Student: The target is the (S)-ureidoglycine aminohydrolase cupin domain-containing protein from Alphaproteobacteria: MSQTPPATTTVVKTIRFDPASAADPSMPTTTREWYADPTGCFKSGFWASAPGRAEIRYDKDELCVILEGVVRLTDGAGDSQTYRAGDTFVIPRGFTGIWETIEPTRKFYAIHRNGGN

The starting nanobody, numbered sequentially along its chain: QVQLQESGGGLVQAGGSLRLSCVASGRIFSSDSMVWFRQAPGKERKFVAAIRLTETLYAESVKGRFTISRDNAKNTVHLQMNSLKPEDTAVYYCHSVDSESFDEYWGKGTQVTVSS

Modelled complex:
Amino acid sequence: MSQTPPATTTVVKTIRFDPASAADPSMPTTTREWYADPTGCFKSGFWASAPGRAEIRYDKDELCVILEGVVRLTDGAGDSQTYRAGDTFVIPRGFTGIWETIEPTRKFYAIHRNGGN
Amino acid sequence: QVQLQESGGGLVQAGGSLRLSCVASGRIFSSDSMVWFRQAPGKERKFVAAIRLTETLYAESVKGRFTISRDNAKNTVHLQMNSLKPEDTAVYYCHSVDSESFDEYWGKGTQVTVSS
């Protein structure tokens, strides 16, 4: 039945990987959100950070695409992986470990936060 | 729901000091940083100083003159600005990013004017 389109048509959101994105890697942490669904459970955009170290414990899933820079992730078993421009990886919900920004980094992210909050 | 409110700006002569404060209200941020930016007329916002759980960071132009500190009991971050120069004239903004949602929060800004 829903042949009559809604008064407002849902459209595609284009995200382009632009090295000049607004997120600035010369300071601790910045983000520039490109999209968030109405509930806030799904978001995507750009993140950047100056070098630094953080302990992380995720209550979300995150798809990461490194656009520039170098990061290292160390898991709870002490195993490390280093990611550079062009690398794509997922940090799944429940991950506990260390995120190290080794060089000033820009990242595209998409996150999903379960539980409707 | 989170709001950041700056205070402490004003007019001061070169060589003087000001202390800025940023009070956070609403939900407490997780372990991410609190950051000061500044914006001179017609320029882009520039990083000034940041405080994380275990470290502080400063723009090269303010090292040795500015000190950032945190009072967790009052959800307040301070920027002590000493040896002020006319080049420090700007609107100063408090900024933070929630480490779980990646939401950005900005204050309204406080004007600092340093006269010769």

Tutor: All structures and binding changes here are computed predictions rather than laboratory measurements.

Student: If the nanobody acquires isoleucine in place of Glu104, which way would binding move?

Tutor: Downward, the prediction says. This CDR3 glutamate only grazes target Thr31, which hardly explains why the variant cannot be placed reliably. The start remains our baseline.

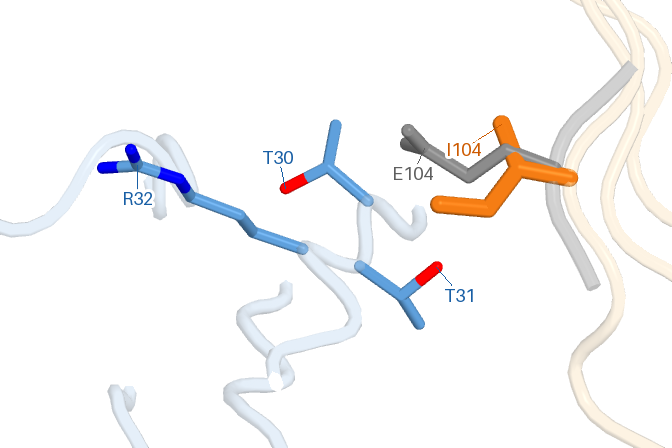
Isoleucine in place of Glu104, overlaid on the earlier pose near target Thr31, with the old side chain gray, the new orange and target residues blue. Dashes in these pictures mark polar contacts in a single prediction; the text counts only contacts that most of the models share.

Student: How does lysine in place of Glu100 alter the interaction?

Tutor: The predicted interaction is diminished. The CDR3 glutamate rests against target Asp59; with the charge reversed, the pose becomes uncertain.

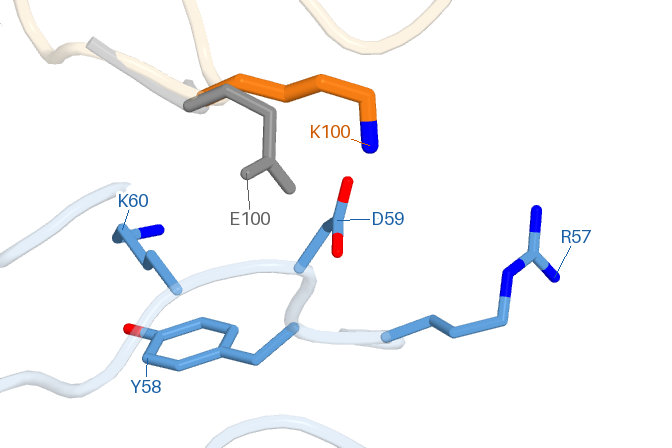
Lysine in place of Glu100, overlaid on the earlier pose near target Asp59 and Lys60.

Student: With arginine in place of Glu100 and asparagine in place of Glu104, is the binder less sticky?

Tutor: Yes, it is modelled as less sticky. No dependable pose replaces the one touching target Asp59 and Thr31, and either mutation could be responsible.

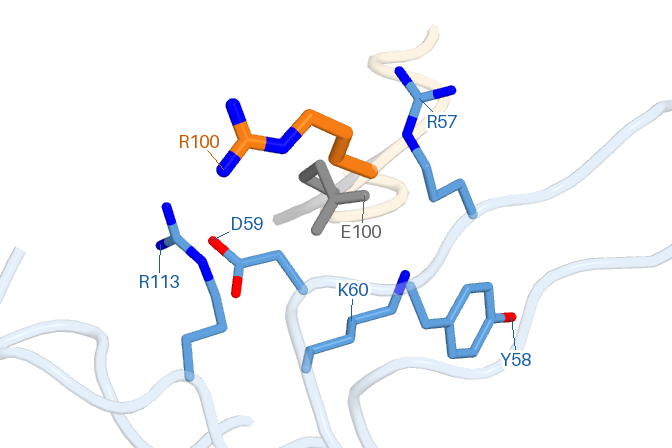
Arginine in place of Glu100, overlaid on the earlier pose near target Asp59, Lys60 and Arg113.

Student: Does isoleucine in place of Ser99 push affinity up or down?

Tutor: Up, by prediction, and this becomes the baseline. Both residues hydrogen-bond through their backbone to target Lys60, so that contact doesn't explain the gain. The larger, greasy side chain may fill space better.

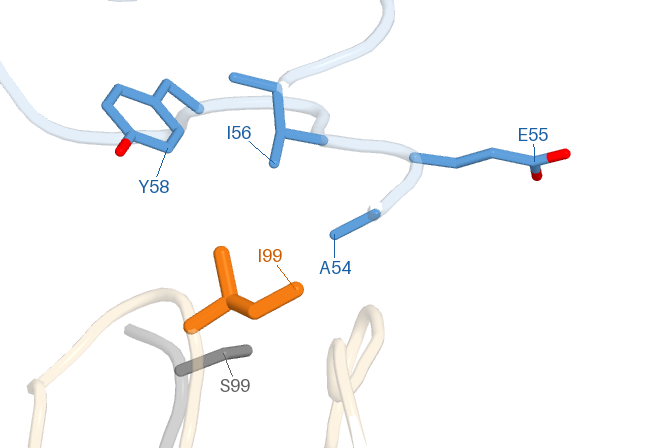
Isoleucine in place of Ser99, near target Ile56 and Tyr58.

Student: Suppose the baseline gains isoleucine in place of Val97. Where does binding go?

Tutor: Probably nowhere; the prediction stays about flat. Valine meets target Thr29, while isoleucine also reaches Thr30 and Thr31. Binder Glu104 loses a hydrogen bond to the Thr31 backbone, perhaps offsetting that. Valine stays.

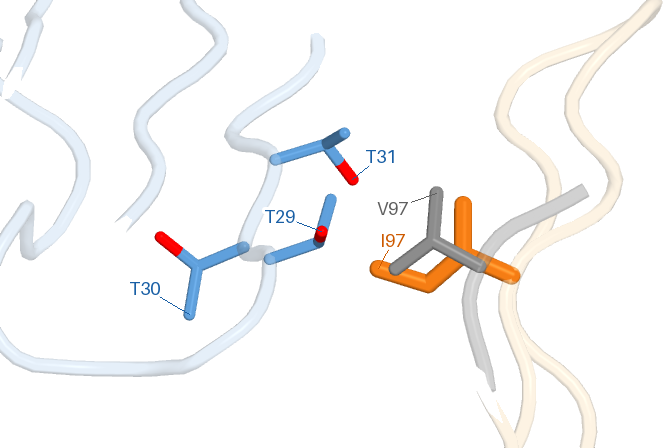
Isoleucine in place of Val97, beside target Thr29, Thr30 and Thr31.

Student: What do asparagine in place of Asp32 and threonine in place of Ser101 do?

Tutor: They leave the computed interaction essentially unaltered, and neither is kept. CDR1 position 32 has no lasting contact either way. Threonine turns serine's glancing contacts into a backbone hydrogen bond to target Lys43 and packing against Arg113, without evident benefit.

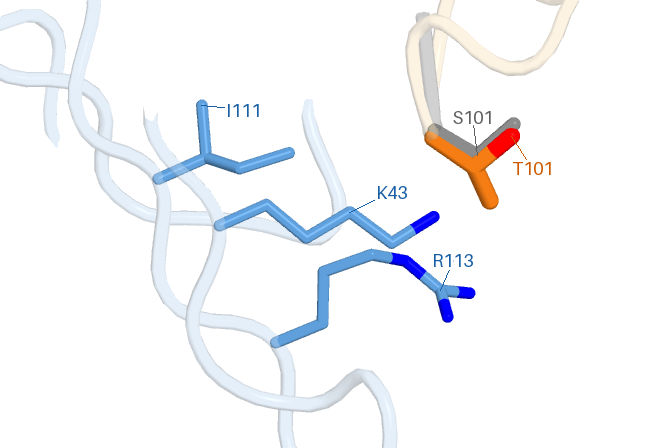
Threonine in place of Ser101, near target Lys43, Ile111 and Arg113.

Student: Is the binder less sticky with aspartate in place of Phe29 and serine in place of Thr54?

Tutor: Yes, far less in the prediction, with no trustworthy pose. Phe29 has no regular target contact and Thr54 only brushes target Arg53. Swapping an aromatic ring for a charge might unsettle CDR1, but the two effects can't be separated.

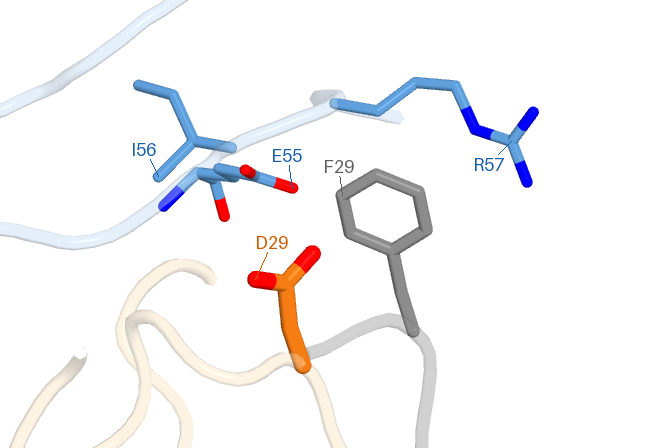
Aspartate in place of Phe29, overlaid on the earlier pose near target Glu55, Ile56 and Arg57.

Student: What is your view of lysine in place of both Ser30 and Arg52?

Tutor: Predicted affinity goes up, and both enter the baseline. Position 30 stays clear of the target. In CDR2, arginine hydrogen-bonds to target Ser49 and the Ala50 backbone; the slimmer lysine bonds to Ser49, Thr29 and the Pro28 backbone, and lies against Pro28, Pro51 and Gly52. Binder Leu53 also gains a backbone-to-backbone bond with target Arg53, and binder Val97 and Glu104 engage target Thr31. Lys52 is a plausible cause, though it isn't tested alone.

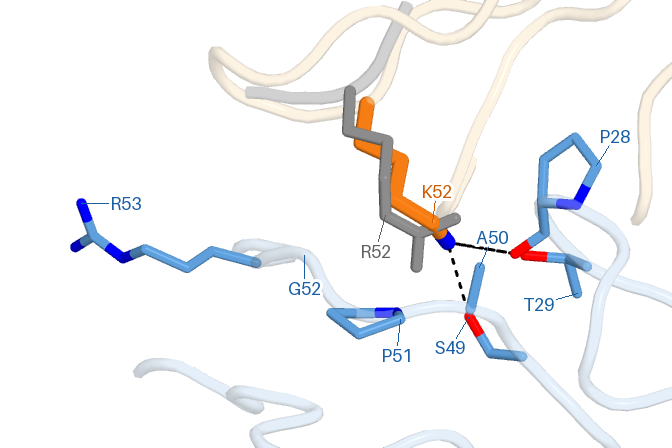
Lysine in place of Arg52, among target Pro28, Thr29, Ser49 and Pro51.

Student: Where would tyrosine in place of Phe102 move binding?

Tutor: Upward, the model suggests, so tyrosine is kept. The ring still sits against target Trp47, Glu62, Tyr109 and Ile111, adds Thr31, and now hydrogen-bonds to Glu62 and Lys107. A hydroxyl seems to suit this partly charged pocket, even though binder Val97 and Glu104 lose their hold on Thr31.

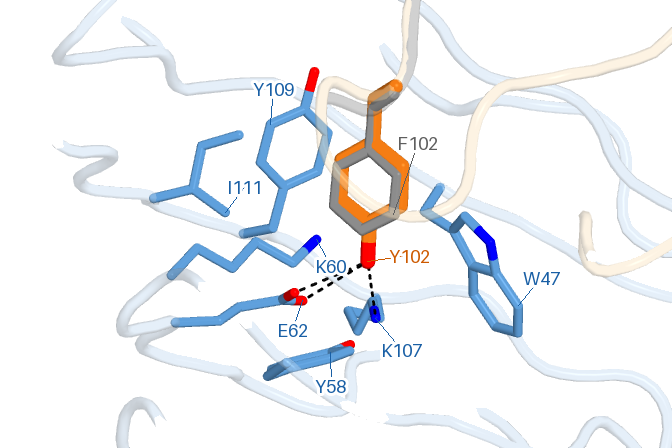
Tyrosine in place of Phe102, among target Trp47, Glu62, Lys107, Tyr109 and Ile111.

Student: How do tryptophan in place of Glu100 and asparagine in place of Ser101 alter things?

Tutor: The predicted interaction is greatly diminished. Tryptophan reaches target Arg113 but gives up glutamate's contact with Tyr58 and its hydrogen bond to the Asp59 backbone. Asparagine loses serine's contact with Arg113, and binder Tyr102 leaves target Ile111. Together they may distort CDR3.

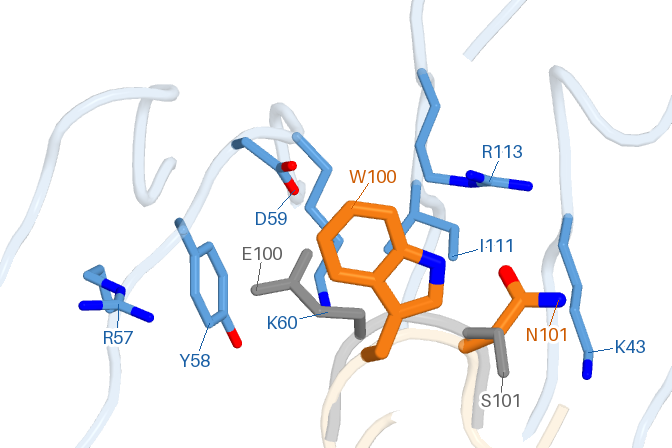
Tryptophan in place of Glu100 and asparagine in place of Ser101, near target Lys43, Asp59 and Arg113.

Student: Do glycine in place of Ala50 and phenylalanine in place of Glu104 make it less sticky?

Tutor: Yes, according to the prediction. Alanine's methyl group nestles against target Pro28, which glycine scarcely reaches. Phenylalanine, like glutamate, only skims target Thr31. Either could contribute.

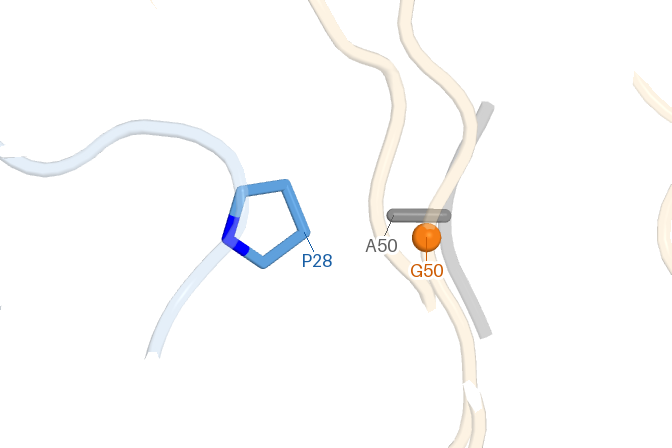
Glycine in place of Ala50, beside target Pro28.

Student: Up or down for tyrosine in place of Ile28?

Tutor: Sharply down, as computed. Neither residue holds a target contact, yet binder Ser33 and Lys52 lose hydrogen bonds to target Thr29 and Pro28, respectively. The bulkier ring may reshape CDR1.

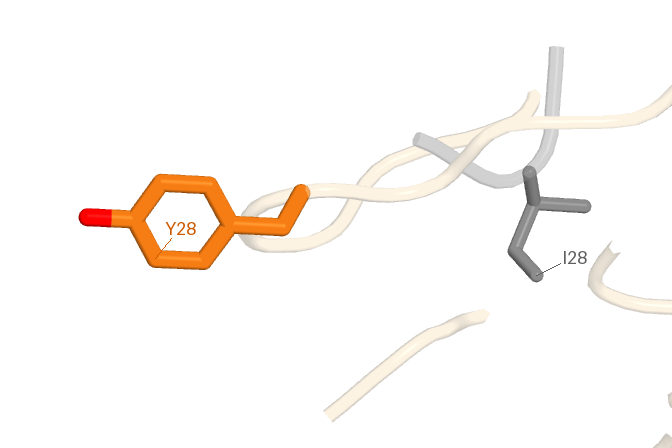
Tyrosine in place of Ile28, with the old binder overlaid on the new pose and no target residue close enough to draw.

Student: If the baseline takes glycine in place of Glu55, what happens?

Tutor: Predicted binding falls steeply, and the pose turns uncertain. This CDR2 glutamate lies along target Gly52 and Arg53, forming both a salt bridge with Arg53 and a hydrogen bond to its backbone. Glycine has no side chain to offer.

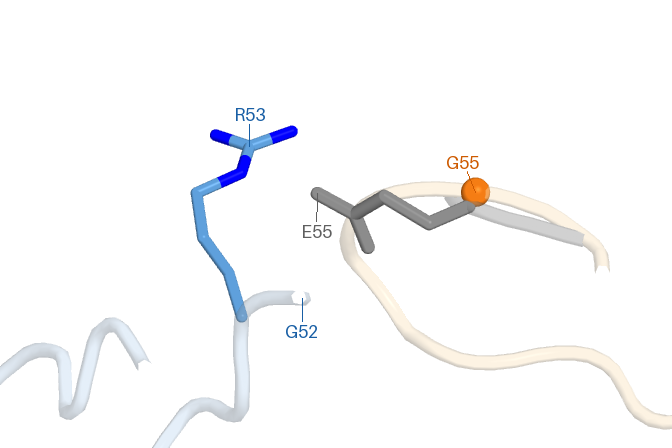
Glycine in place of Glu55, overlaid on the earlier pose beside target Gly52 and Arg53.

Student: How does leucine in place of both Tyr102 and Asp103 change the interaction?

Tutor: It is much diminished in the model, with no reliable placement. Leucines can supply neither tyrosine's hydrogen bonds to target Glu62 and Lys107 nor aspartate's salt bridge to target Lys43. Removing the like charge near target Glu33 apparently cannot compensate.

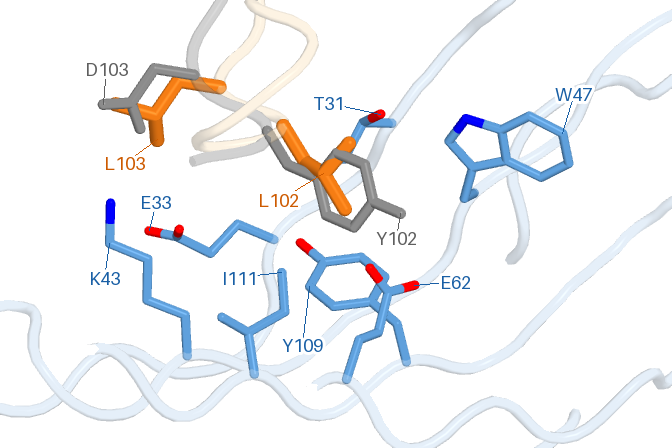
Leucine in place of Tyr102 and Asp103, near target Glu33, Lys43, Trp47 and Glu62.

Student: Is it less sticky with lysine in place of Leu53 and threonine in place of Ser101?

Tutor: Yes, the predicted loss is large. Lysine gains a salt bridge to target Glu55 but loses leucine's packing there and on Arg53, along with the backbone pairing. Binder Ser33 and Lys52 each drop a hydrogen bond too. Threonine keeps serine's contacts, so lysine is the likelier cause, though unproven.

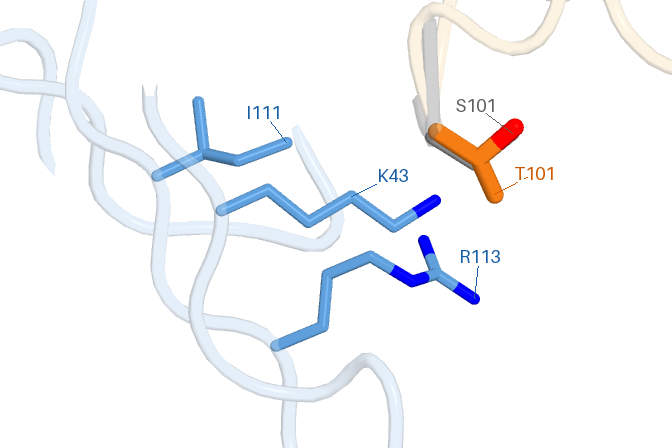
Threonine in place of Ser101, beside target Lys43, Ile111 and Arg113.

Student: Which way does glycine in place of Leu53 push affinity?

Tutor: Far down, by prediction, leaving the pose in doubt. Glycine removes the side chain lying across target Arg53 and Glu55, and its flexibility may loosen the backbone pairing.

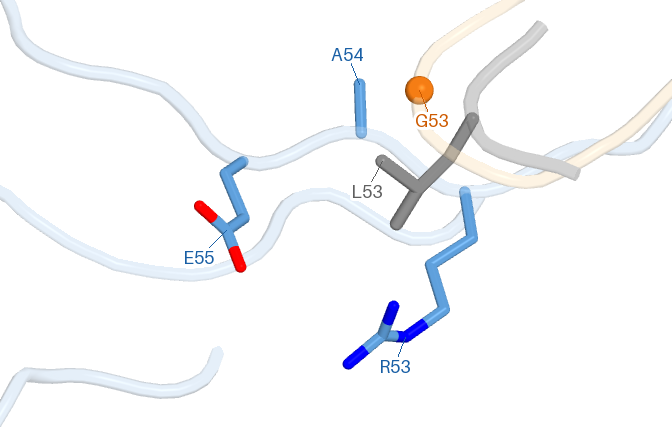
Glycine in place of Leu53, near target Arg53, Ala54 and Glu55.

Student: Imagine isoleucine in place of Val97 with aspartate in place of Ser101. Where does binding move?

Tutor: Upward, most likely, and both join the baseline. Isoleucine covers target Thr29, Thr30 and Thr31, where valine makes only faint contact. Aspartate keeps serine's contacts with target Lys43 and Arg113, whose positive charges may suit it. Isoleucine alone was neutral on an earlier baseline, but this step cannot apportion the credit.

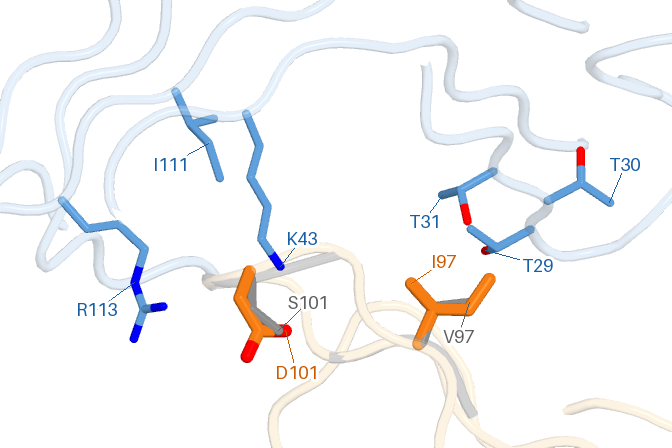
Isoleucine in place of Val97 and aspartate in place of Ser101, near target Thr29, Thr30, Thr31, Lys43 and Arg113.

Student: On this baseline, what does lysine in place of Glu100 do?

Tutor: It greatly diminishes the predicted interaction, so glutamate stays. Lysine makes a salt bridge with target Asp59 but loses the Tyr58 contact and the backbone-mediated hydrogen bonds with Asp59 and Lys60. Binder Asp32 and Lys52 also lose their bonds to target Thr29. One charge pair seems a poor trade for that network.

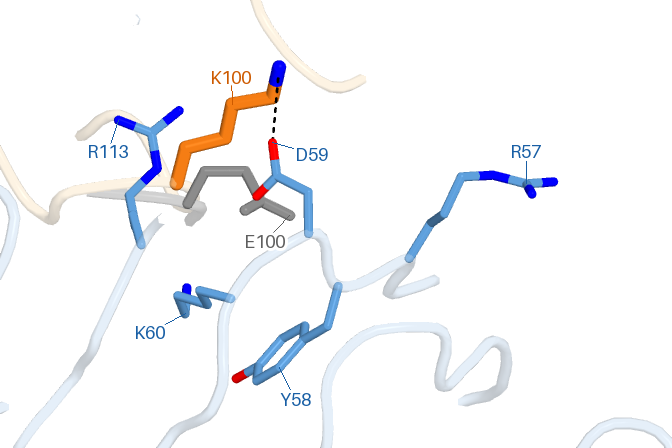
Lysine in place of Glu100, near target Tyr58, Asp59 and Lys60.

Student: Which design is best overall?

Tutor: The one carrying Lys30, Lys52, Ile97, Ile99, Asp101 and Tyr102, predicted to bind far better than the start, with a confidently modelled interface: QVQLQESGGGLVQAGGSLRLSCVASGRIFKSDSMVWFRQAPGKERKFVAAIKLTETLYAESVKGRFTISRDNAKNTVHLQMNSLKPEDTAVYYCHSIDIEDYDEYWGKGTQVTVSS

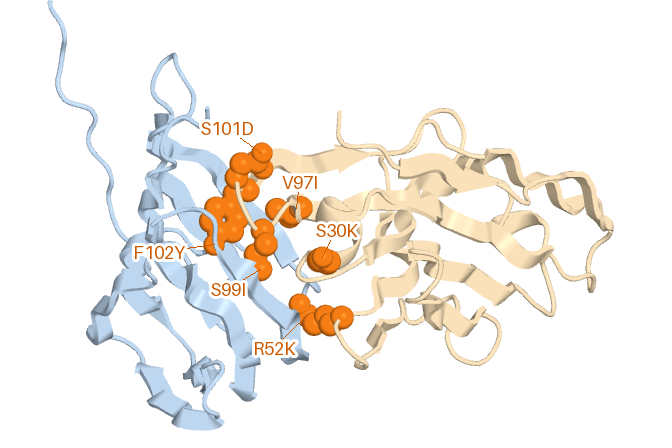
The final complex, with the target pale blue, the binder pale orange and side chains differing from the start as orange spheres.

Student: So what does this target want from a binder?

Tutor: In CDR3, the predictions favor tyrosine at 102, an aromatic ring with a hydroxyl for target Glu62 and Lys107. Around it they favor acidic residues: Glu100 along target Tyr58 to Lys60, and Asp101 and Asp103 by target Lys43. Isoleucine suits 99, against target Ile56, and possibly 97, over the target's threonines.

In CDR2, they favor Lys52 for its hydrogen bonds, and Leu53 and Glu55 for gripping target Arg53. The binder's nonpolar Val35, Phe37, Phe47, Ala50 and Leu57 cover the target's Met27–Pro28 patch.

They disfavor positive charge at binder position 100, glycine at 53 or 55, and salt bridges gained at the cost of backbone bonds. They also suggest keeping binder Ile28, Glu104 and perhaps Phe29, since even residues with little target contact may help hold the loops in shape.